# A minibinder at the surface of a DUF1311 protein

The target is a DUF1311 domain-containing protein from Luteibacter anthropi.

Target sequence: MWCKSISAVLLFTTILNSSVALAKQSSADRPAEIGLRLSYQECINASGGVNPAMRDCMSVEFAFQDERLNAVYKKLMGTLVAEEKQLLRNEERSWIRHKDAACSAGDEPGQTDEVTAYDCVVIETARRAQELEHRIGK

Starting binder sequence: MSTAERQELLAELDRLLNRAEADPTPENKAAVERSREKFERARAEHGWEDPLPGRLRWDIEQVLAA

Backbone model:
């Protein structure tokens, strides 16, 4: 389950008292474990829930995480032979399409939908960067 | 619908990149560039905040330079 689990809404209404479900989601999504910067959470908190301000926070963190992911992708590419390069390109293209579908704001999004989708993109980008970084250590 | 359009544009770019990487003729490279431009026009029209990821932009640059 990627960023669009909608767990926050459904968990709030359906399993408000279920510690097990919340613990699983919290453990899987801990920001520091996937390399989200503390400044991201601080920016979101300071936004006061104002959608344009939240989107600004997301834009800044996305730029960082996308650059981080690009750097590790290029580094991996530099270590691979031609056949392996093609496999990684296709793997990343498949991941991009999956992330795009999972983080979709829908066809006629409101401001909240757009913010939720963008946060999903930020989180998934950070998670993917970490996954590829772990491959470098081999 | 804009979500479906975005998915179709990404799938088209993927197919065209694979073709140009396997066979980097001027025609195949031009098709990749047109697909990238088509995505960016749609992004501007719809106001999509999520751009083409840098990895795709990097792959496009590599194939165009091939």
């Amino acid at each position: 389950m990627w960023c669009k689990s909608i767990s926050a809404v459904l968990l709030f209404t359906t399993i408000l008292n279920s510690s097990v479900a919340l613990a699983k989601q919290s453990s899987a999504d801990r920001p520091a474990e996937i390399g989200l910067r503390l400044s991201y959470q601080e920016c979101i908190n300071a936004s006061g829930g104002v959608n344009p301000a939240m989107r600004d926070c997301m834009s800044v963190e996305f730029a960082f995480q996308d650059e981080r992911l690009n750097a590790v992708y290029k580094k991996l590419m530099g270590t691979l032979v031609a056949e392996e390069k093609q496999l990684l390109r296709n793997e990343e293209r498949s991941w991009i399409r999956h992330k795009d579908a999972a983080c979709s704001a829908g066809d006629e999004p409101g401001q909240t939908d757009e913010v939720t989708a963008y946060d999903c993109v930020v989180i998934e980008t950070a998670r993917r960067a970490q996954e590829l970084e772990h491959r470098i250590g081999k | 619908m804009s979500t479906a359009e975005r998915q179709e544009l990404l799938a088209e770019l993927d197919r065209l990149l694979n073709r140009a990487e396997a066979d980097p003729t001027p025609e195949n490279k031009a098709a990749v560039e047109r697909s990238r431009e088509k995505f960016e026009r749609a992004r501007a029209e719809h106001g999509w905040e999520d751009p083409l990821p840098g990895r795709l932009r990097w792959d496009i640059e590599q194939v165009l330079a091939a």

All structures and binding effects described here are computed predictions, and none is an experimental measurement.

## The binder's first helix, loop and third helix

The first trial is E21S+E49D. Binder Glu21, in the first helix, forms salt bridges with target Arg89 and Arg93, while Glu49, in the loop, pairs with target Arg55 and rests against Tyr118. Should the binder carry both mutations, its predicted affinity will rise. Ser21 makes no lasting contact, Asp49 keeps its predecessor's partners, and binder Asp14 picks up Arg93. The shorter acid may fit better, but this trial cannot separate the mutations. The variant becomes the template, the design on which further mutations are made.

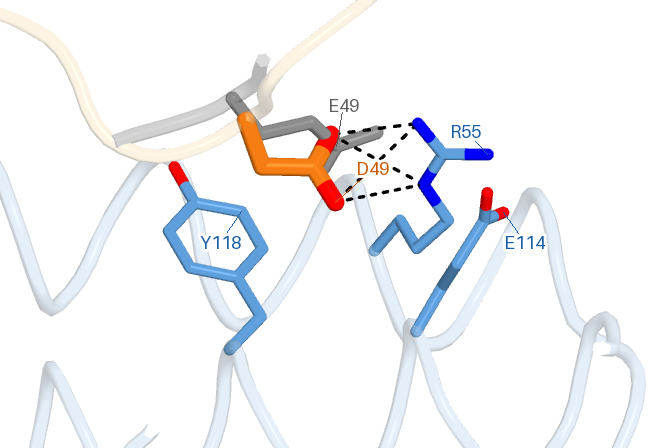
E49D is shown near target Arg55, Glu114 and Tyr118, with the old side chain gray, the new one orange and target residues blue. These views use one predicted model apiece and draw its polar contacts as dashes; the discussion ignores those that don't recur across predictions.

G54Y replaces a third-helix glycine that grazes target Asp66 and Asn70. Predicted binding strength for this variant seems far lower than for the template. Tyr54 reaches Asn70 and hydrogen-bonds to Lys74, but binder Arg55 loses its salt bridge to Asp66, and binder Trp58 leaves target Met77. The ring probably crowds a place where the helix needs to lie close.

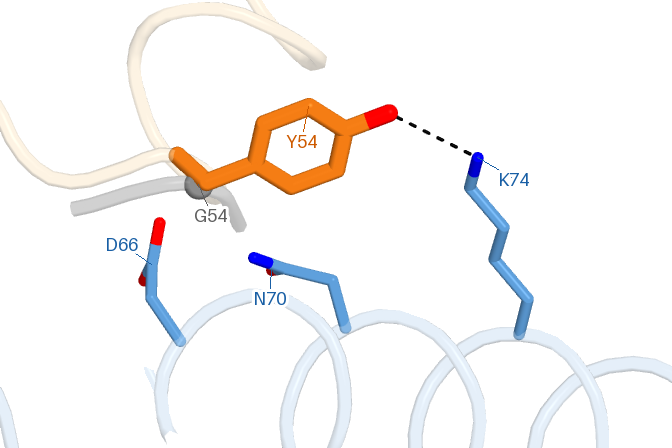
G54Y is shown with target Asp66, Asn70 and Lys74.

In L10P+R57Y, the binder gives up Leu10, which leans on target Asp100, and Arg57, which pairs with target Asp66. Versus the template, the variant is predicted to bind far worse. Pro10 hardly reaches Asp100, Tyr57 finds no steady partner, and binder Arg6 loses its hold on Asp100. Proline may distort the first helix, though the missing Arg57 charge could also contribute.

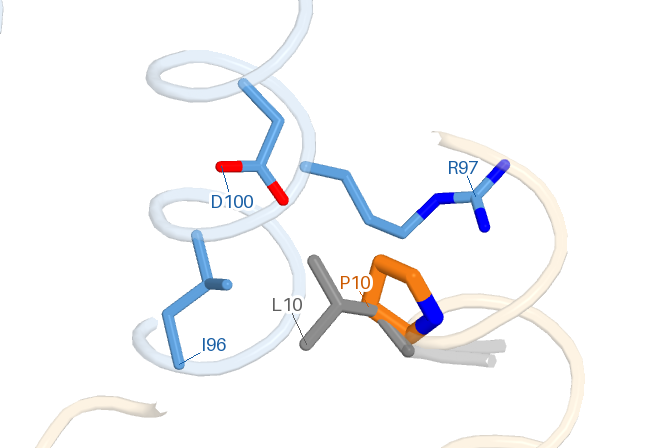
L10P is shown with target Ile96, Arg97 and Asp100.

## Around target Asp100

The binder is next altered by Q7L, at a glutamine that brushes target Asp100 and Ala101. Its modelled grip on the target is thereby loosened. Leu7 settles against target Arg97, while binder Leu10 slips off Asp100. This charged patch may suit a polar side chain better than an additional hydrophobic one.

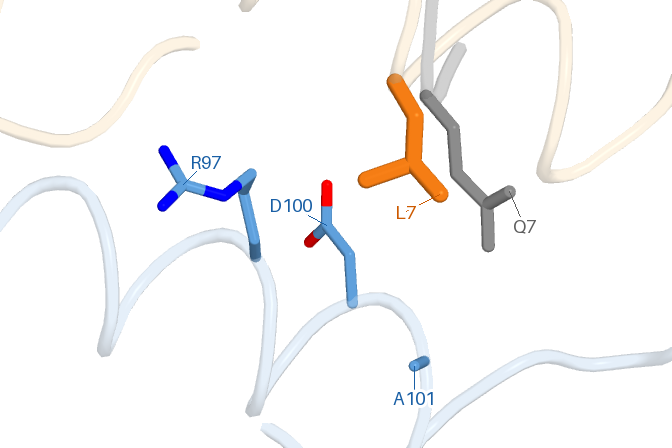
Q7L is shown with target Arg97, Asp100 and Ala101.

L10R again changes the leucine lying against target Asp100. Should the binder carry this mutation, its computed affinity will fall. Arg10 forms a salt bridge with Asp100, but binder Arg6 no longer lies snugly against that residue, and binder Asp14 loses its bridge to target Arg93. The arginines may compete for the same acid, so an added charge pair need not be a net gain.

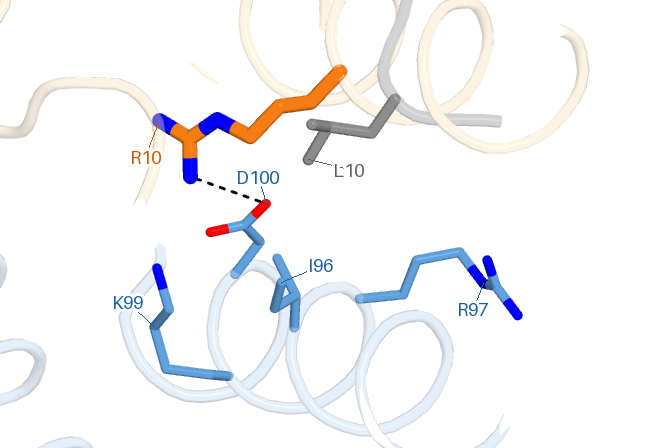
L10R is shown with target Ile96, Arg97, Lys99 and Asp100.

## The Tyr73 face and the charged patches

W58Y changes a third-helix tryptophan that covers target Tyr73, Lys74 and Met77. Binding strength for the variant is predicted to be lower than for the template. Tyr58 touches the same residues, so the contacts alone do not explain the drop. The larger indole ring plausibly buries this surface more completely.

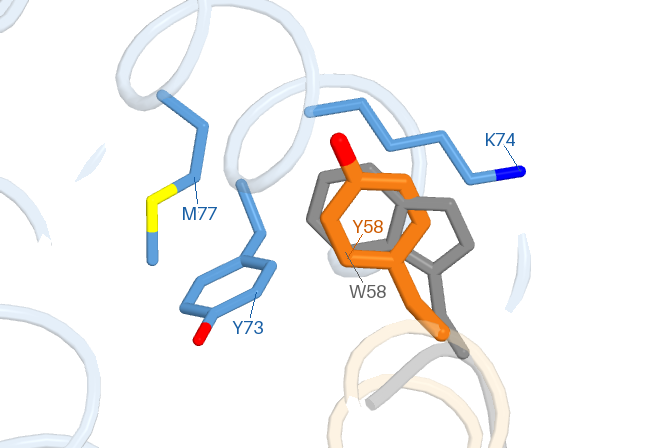
W58Y is shown with target Tyr73, Lys74 and Met77.

D59K reverses the charge of a binder aspartate that sits against target Arg89 and pairs with Arg93. Versus the template, it is expected to bind far worse. No reliable bound arrangement emerges, so Lys59 cannot be assigned contacts. Repulsion between lysine and the target's arginines is the likely cause.

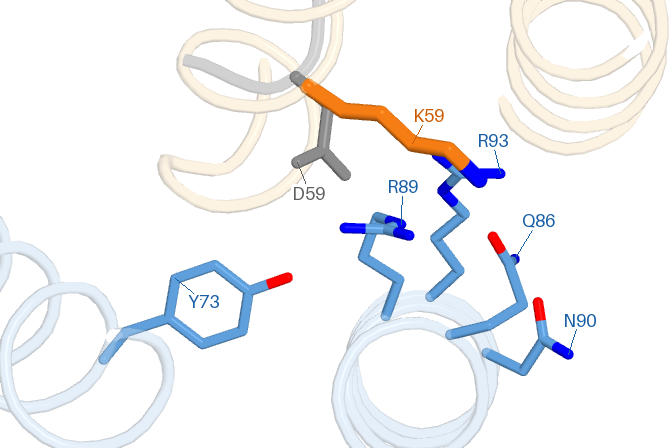
D59K, laid onto the template's pose, is shown with target Tyr73, Gln86, Arg89, Asn90 and Arg93.

The binder is then altered by R6W+D49S. Its Arg6 bridges to target Asp100 while lying near the like charge of Lys99, and its Asp49 engages target Arg55 and Tyr118. The predicted grip stays about as it was, and the template is retained. Trp6 lies against Asp100 and hydrogen-bonds to it, Ser49 has no steady partner, and the first helix gains contacts with target Arg97. Either both mutations are tolerated, or a gain from one masks a loss from the other.

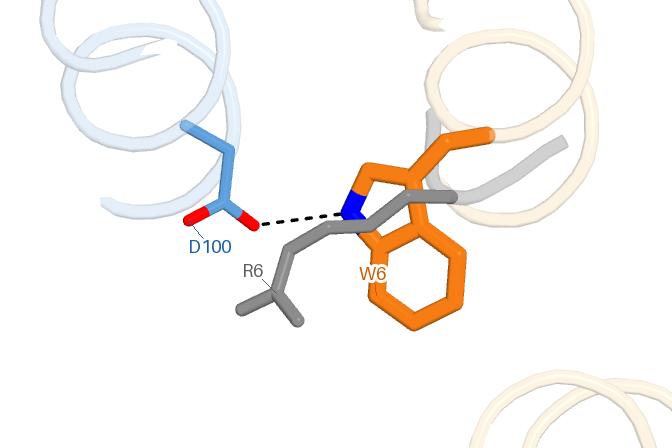
R6W is shown with target Asp100.

R55Q acts on the binder's own Arg55, which forms salt bridges with target Asp66 and Glu92 and contacts Leu69, Asn70 and Tyr73. Should the binder carry this mutation, its predicted affinity will rise. Gln55 stays against Leu69 and Tyr73 and hydrogen-bonds to Glu92, while binder Asp59 gains a hydrogen bond to Tyr73. A shorter, neutral side chain may be cheaper to bury in this partly hydrophobic site, outweighing the lost salt bridges. R55Q joins the template.

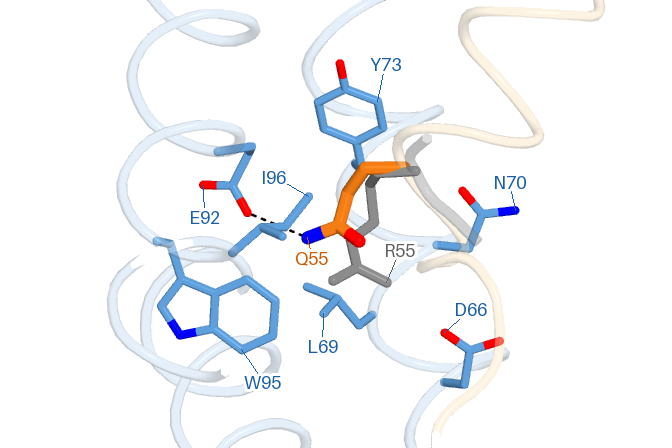
Binder mutation R55Q is shown with target Asp66, Leu69, Asn70, Tyr73, Glu92, Trp95 and Ile96.

## The arginine cluster and the Lys99 edge

L17V+D59E changes binder Leu17, which only skims target Arg93, and binder Asp59, which bonds to Tyr73, touches Arg89 and pairs with Arg93. Predicted binding strength seems about level with the template, which is kept. Val17 remains marginal, and Glu59 preserves the Tyr73 bond while moving its salt bridge to Arg89. Taken with D59K, this suggests that negative charge matters more here than exact length.

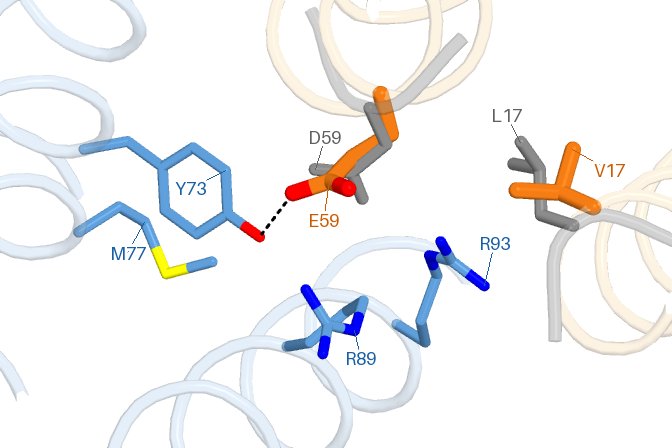
D59E and L17V are shown with target Tyr73, Met77, Arg89 and Arg93.

R6T replaces the binder arginine that pairs with target Asp100 beside Lys99. Versus the template, it is predicted to bind far worse. Thr6 scarcely reaches Asp100, and binder Leu56 loses contact with target Arg93. Since tryptophan is tolerated alongside D49S, the requirement may be enough size to reach and bond to Asp100, more than positive charge itself. Threonine is also a poorer helix former.

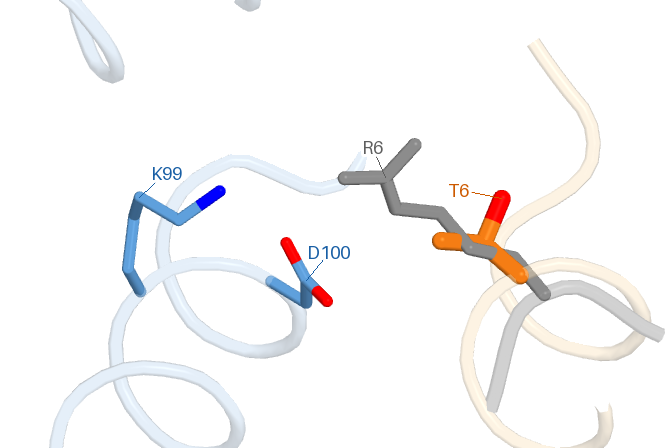
R6T is shown with target Lys99 and Asp100.

The binder is altered by S21E, which returns the original glutamate to a position where serine has no steady contact. Its computed grip is thereby tightened. Glu21 again bridges to target Arg89 and Arg93, although binder Asp14 gives up its own bridge to Arg93. The binder's N-terminus also gains hydrogen bonds to target Ser104 and Asp107. Charge complementarity probably explains the improvement, and it suggests that the first trial's gain came from E49D, although the background now differs. Glu21 is carried forward.

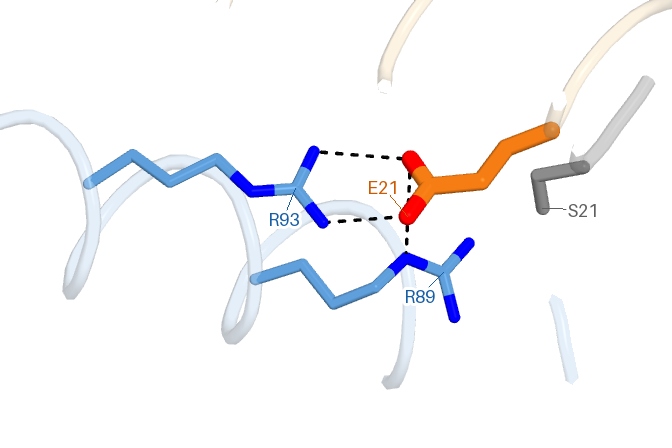
S21E is shown with target Arg89 and Arg93.

## Side chains facing Tyr73, Arg97 and Phe62

W58A removes the binder's indole ring from target Tyr73 and Lys74. Should the binder carry this mutation, its predicted affinity will fall sharply. Ala58 makes only glancing contact with these residues and Asn70. With tyrosine costing something and alanine costing much more, buried surface appears to be what this position supplies.

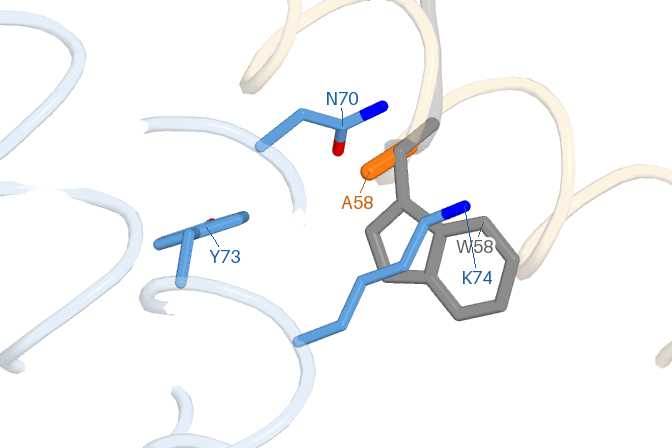
W58A is shown with target Asn70, Tyr73 and Lys74.

A11Y enlarges a first-helix alanine that just reaches target Arg97. Modelled binding strength for the variant seems about equal to that of the template, so the mutation is not kept. Tyr11 lies against Arg97, binder Asp14 pairs with that arginine, and binder Gln7 bonds to target Asp100. These additions may be too exposed to solvent to contribute much.

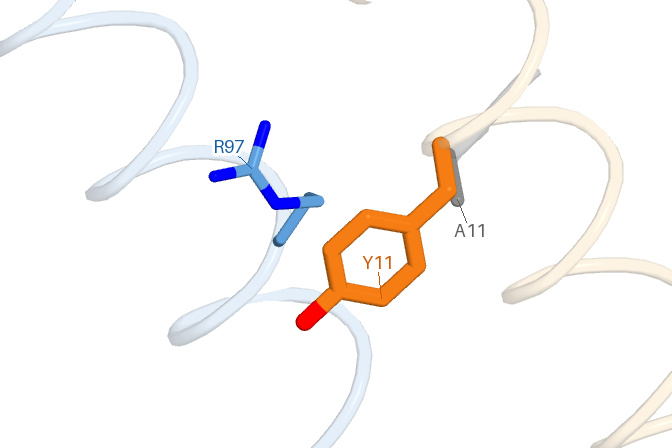
A11Y is shown with target Arg97.

P51Y replaces the loop proline that rests on target Phe62. Versus the template, it is expected to bind worse. Tyr51 makes no persistent contact, and some of the binder's N-terminal hydrogen bonds to target Asp107 disappear. Proline probably both fits against the phenyl ring and holds the loop in shape.

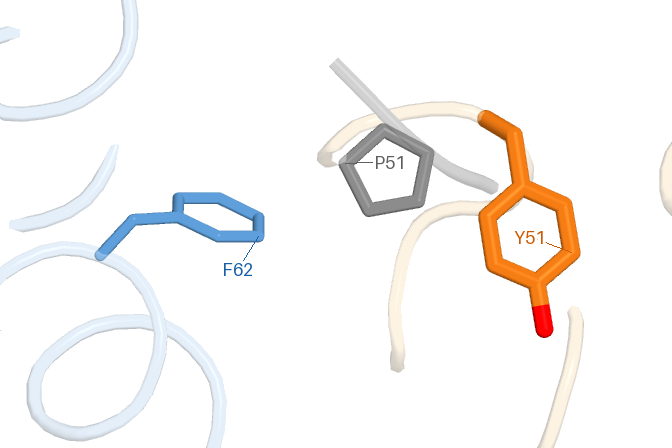
P51Y is shown with target Phe62.

The binder is altered by D50N+L56D. Its Asp50 pairs with target Lys99 and touches Val121, close to the like charge of Asp100, while its Leu56 lies across target Arg93 and Ile96. The predicted grip remains much as it was, and the template stands. Asn50 keeps Val121 and hydrogen-bonds to Asp100, whereas Asp56 has little contact with either of leucine's partners. Relief of charge repulsion may offset the lost salt bridge and packing, but the separate effects are unknown.

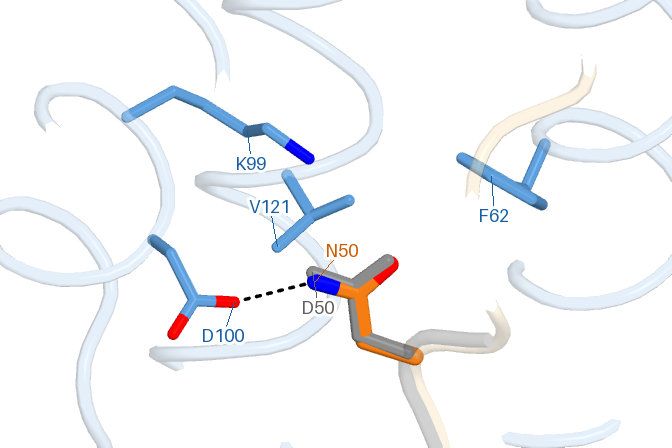
D50N is shown with target Phe62, Lys99, Asp100 and Val121.

## What the target wants from a binder

The best design overall is the template established by S21E. It differs from the start by E49D+R55Q and is predicted to bind far better, with a confidently modelled interface.

Final binder sequence: MSTAERQELLAELDRLLNRAEADPTPENKAAVERSREKFERARAEHGWDDPLPGQLRWDIEQVLAA

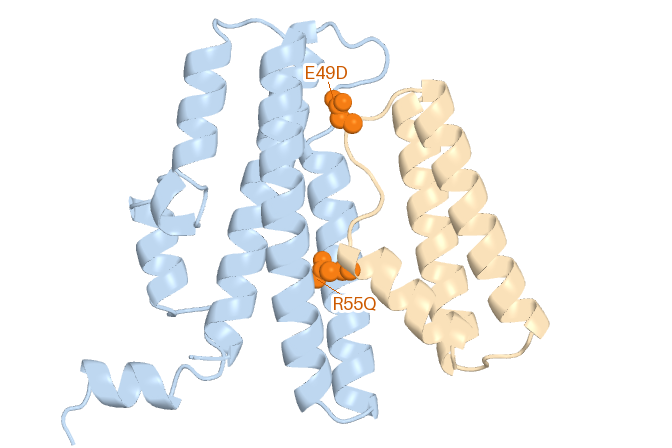
The whole final complex is shown with the target pale blue, the binder pale orange and the side chains that differ from the start as orange spheres.

The predictions favor a third helix that lies close to the target, with glycine at binder position 54, neutral glutamine at 55 beside target Leu69, Tyr73 and Glu92, and tryptophan at 58 over Tyr73 and Lys74. They favor acids at binder positions 21 and 59, facing target Arg89 and Arg93. Around target Asp100, they favor a large hydrogen-bonding side chain at binder position 6, supported by Gln7 and Leu10. In the binder's loop, they favor Pro51 against target Phe62 and, less certainly, aspartate at 49 near target Arg55.

The changes to avoid, on these predictions, are bulk at binder positions 51 and 54, smaller side chains at 6 and 58, positive charge at 10 or 59, leucine at 7, and probably proline within the first helix. Added contacts appear to help little when they are exposed or displace ones already in place.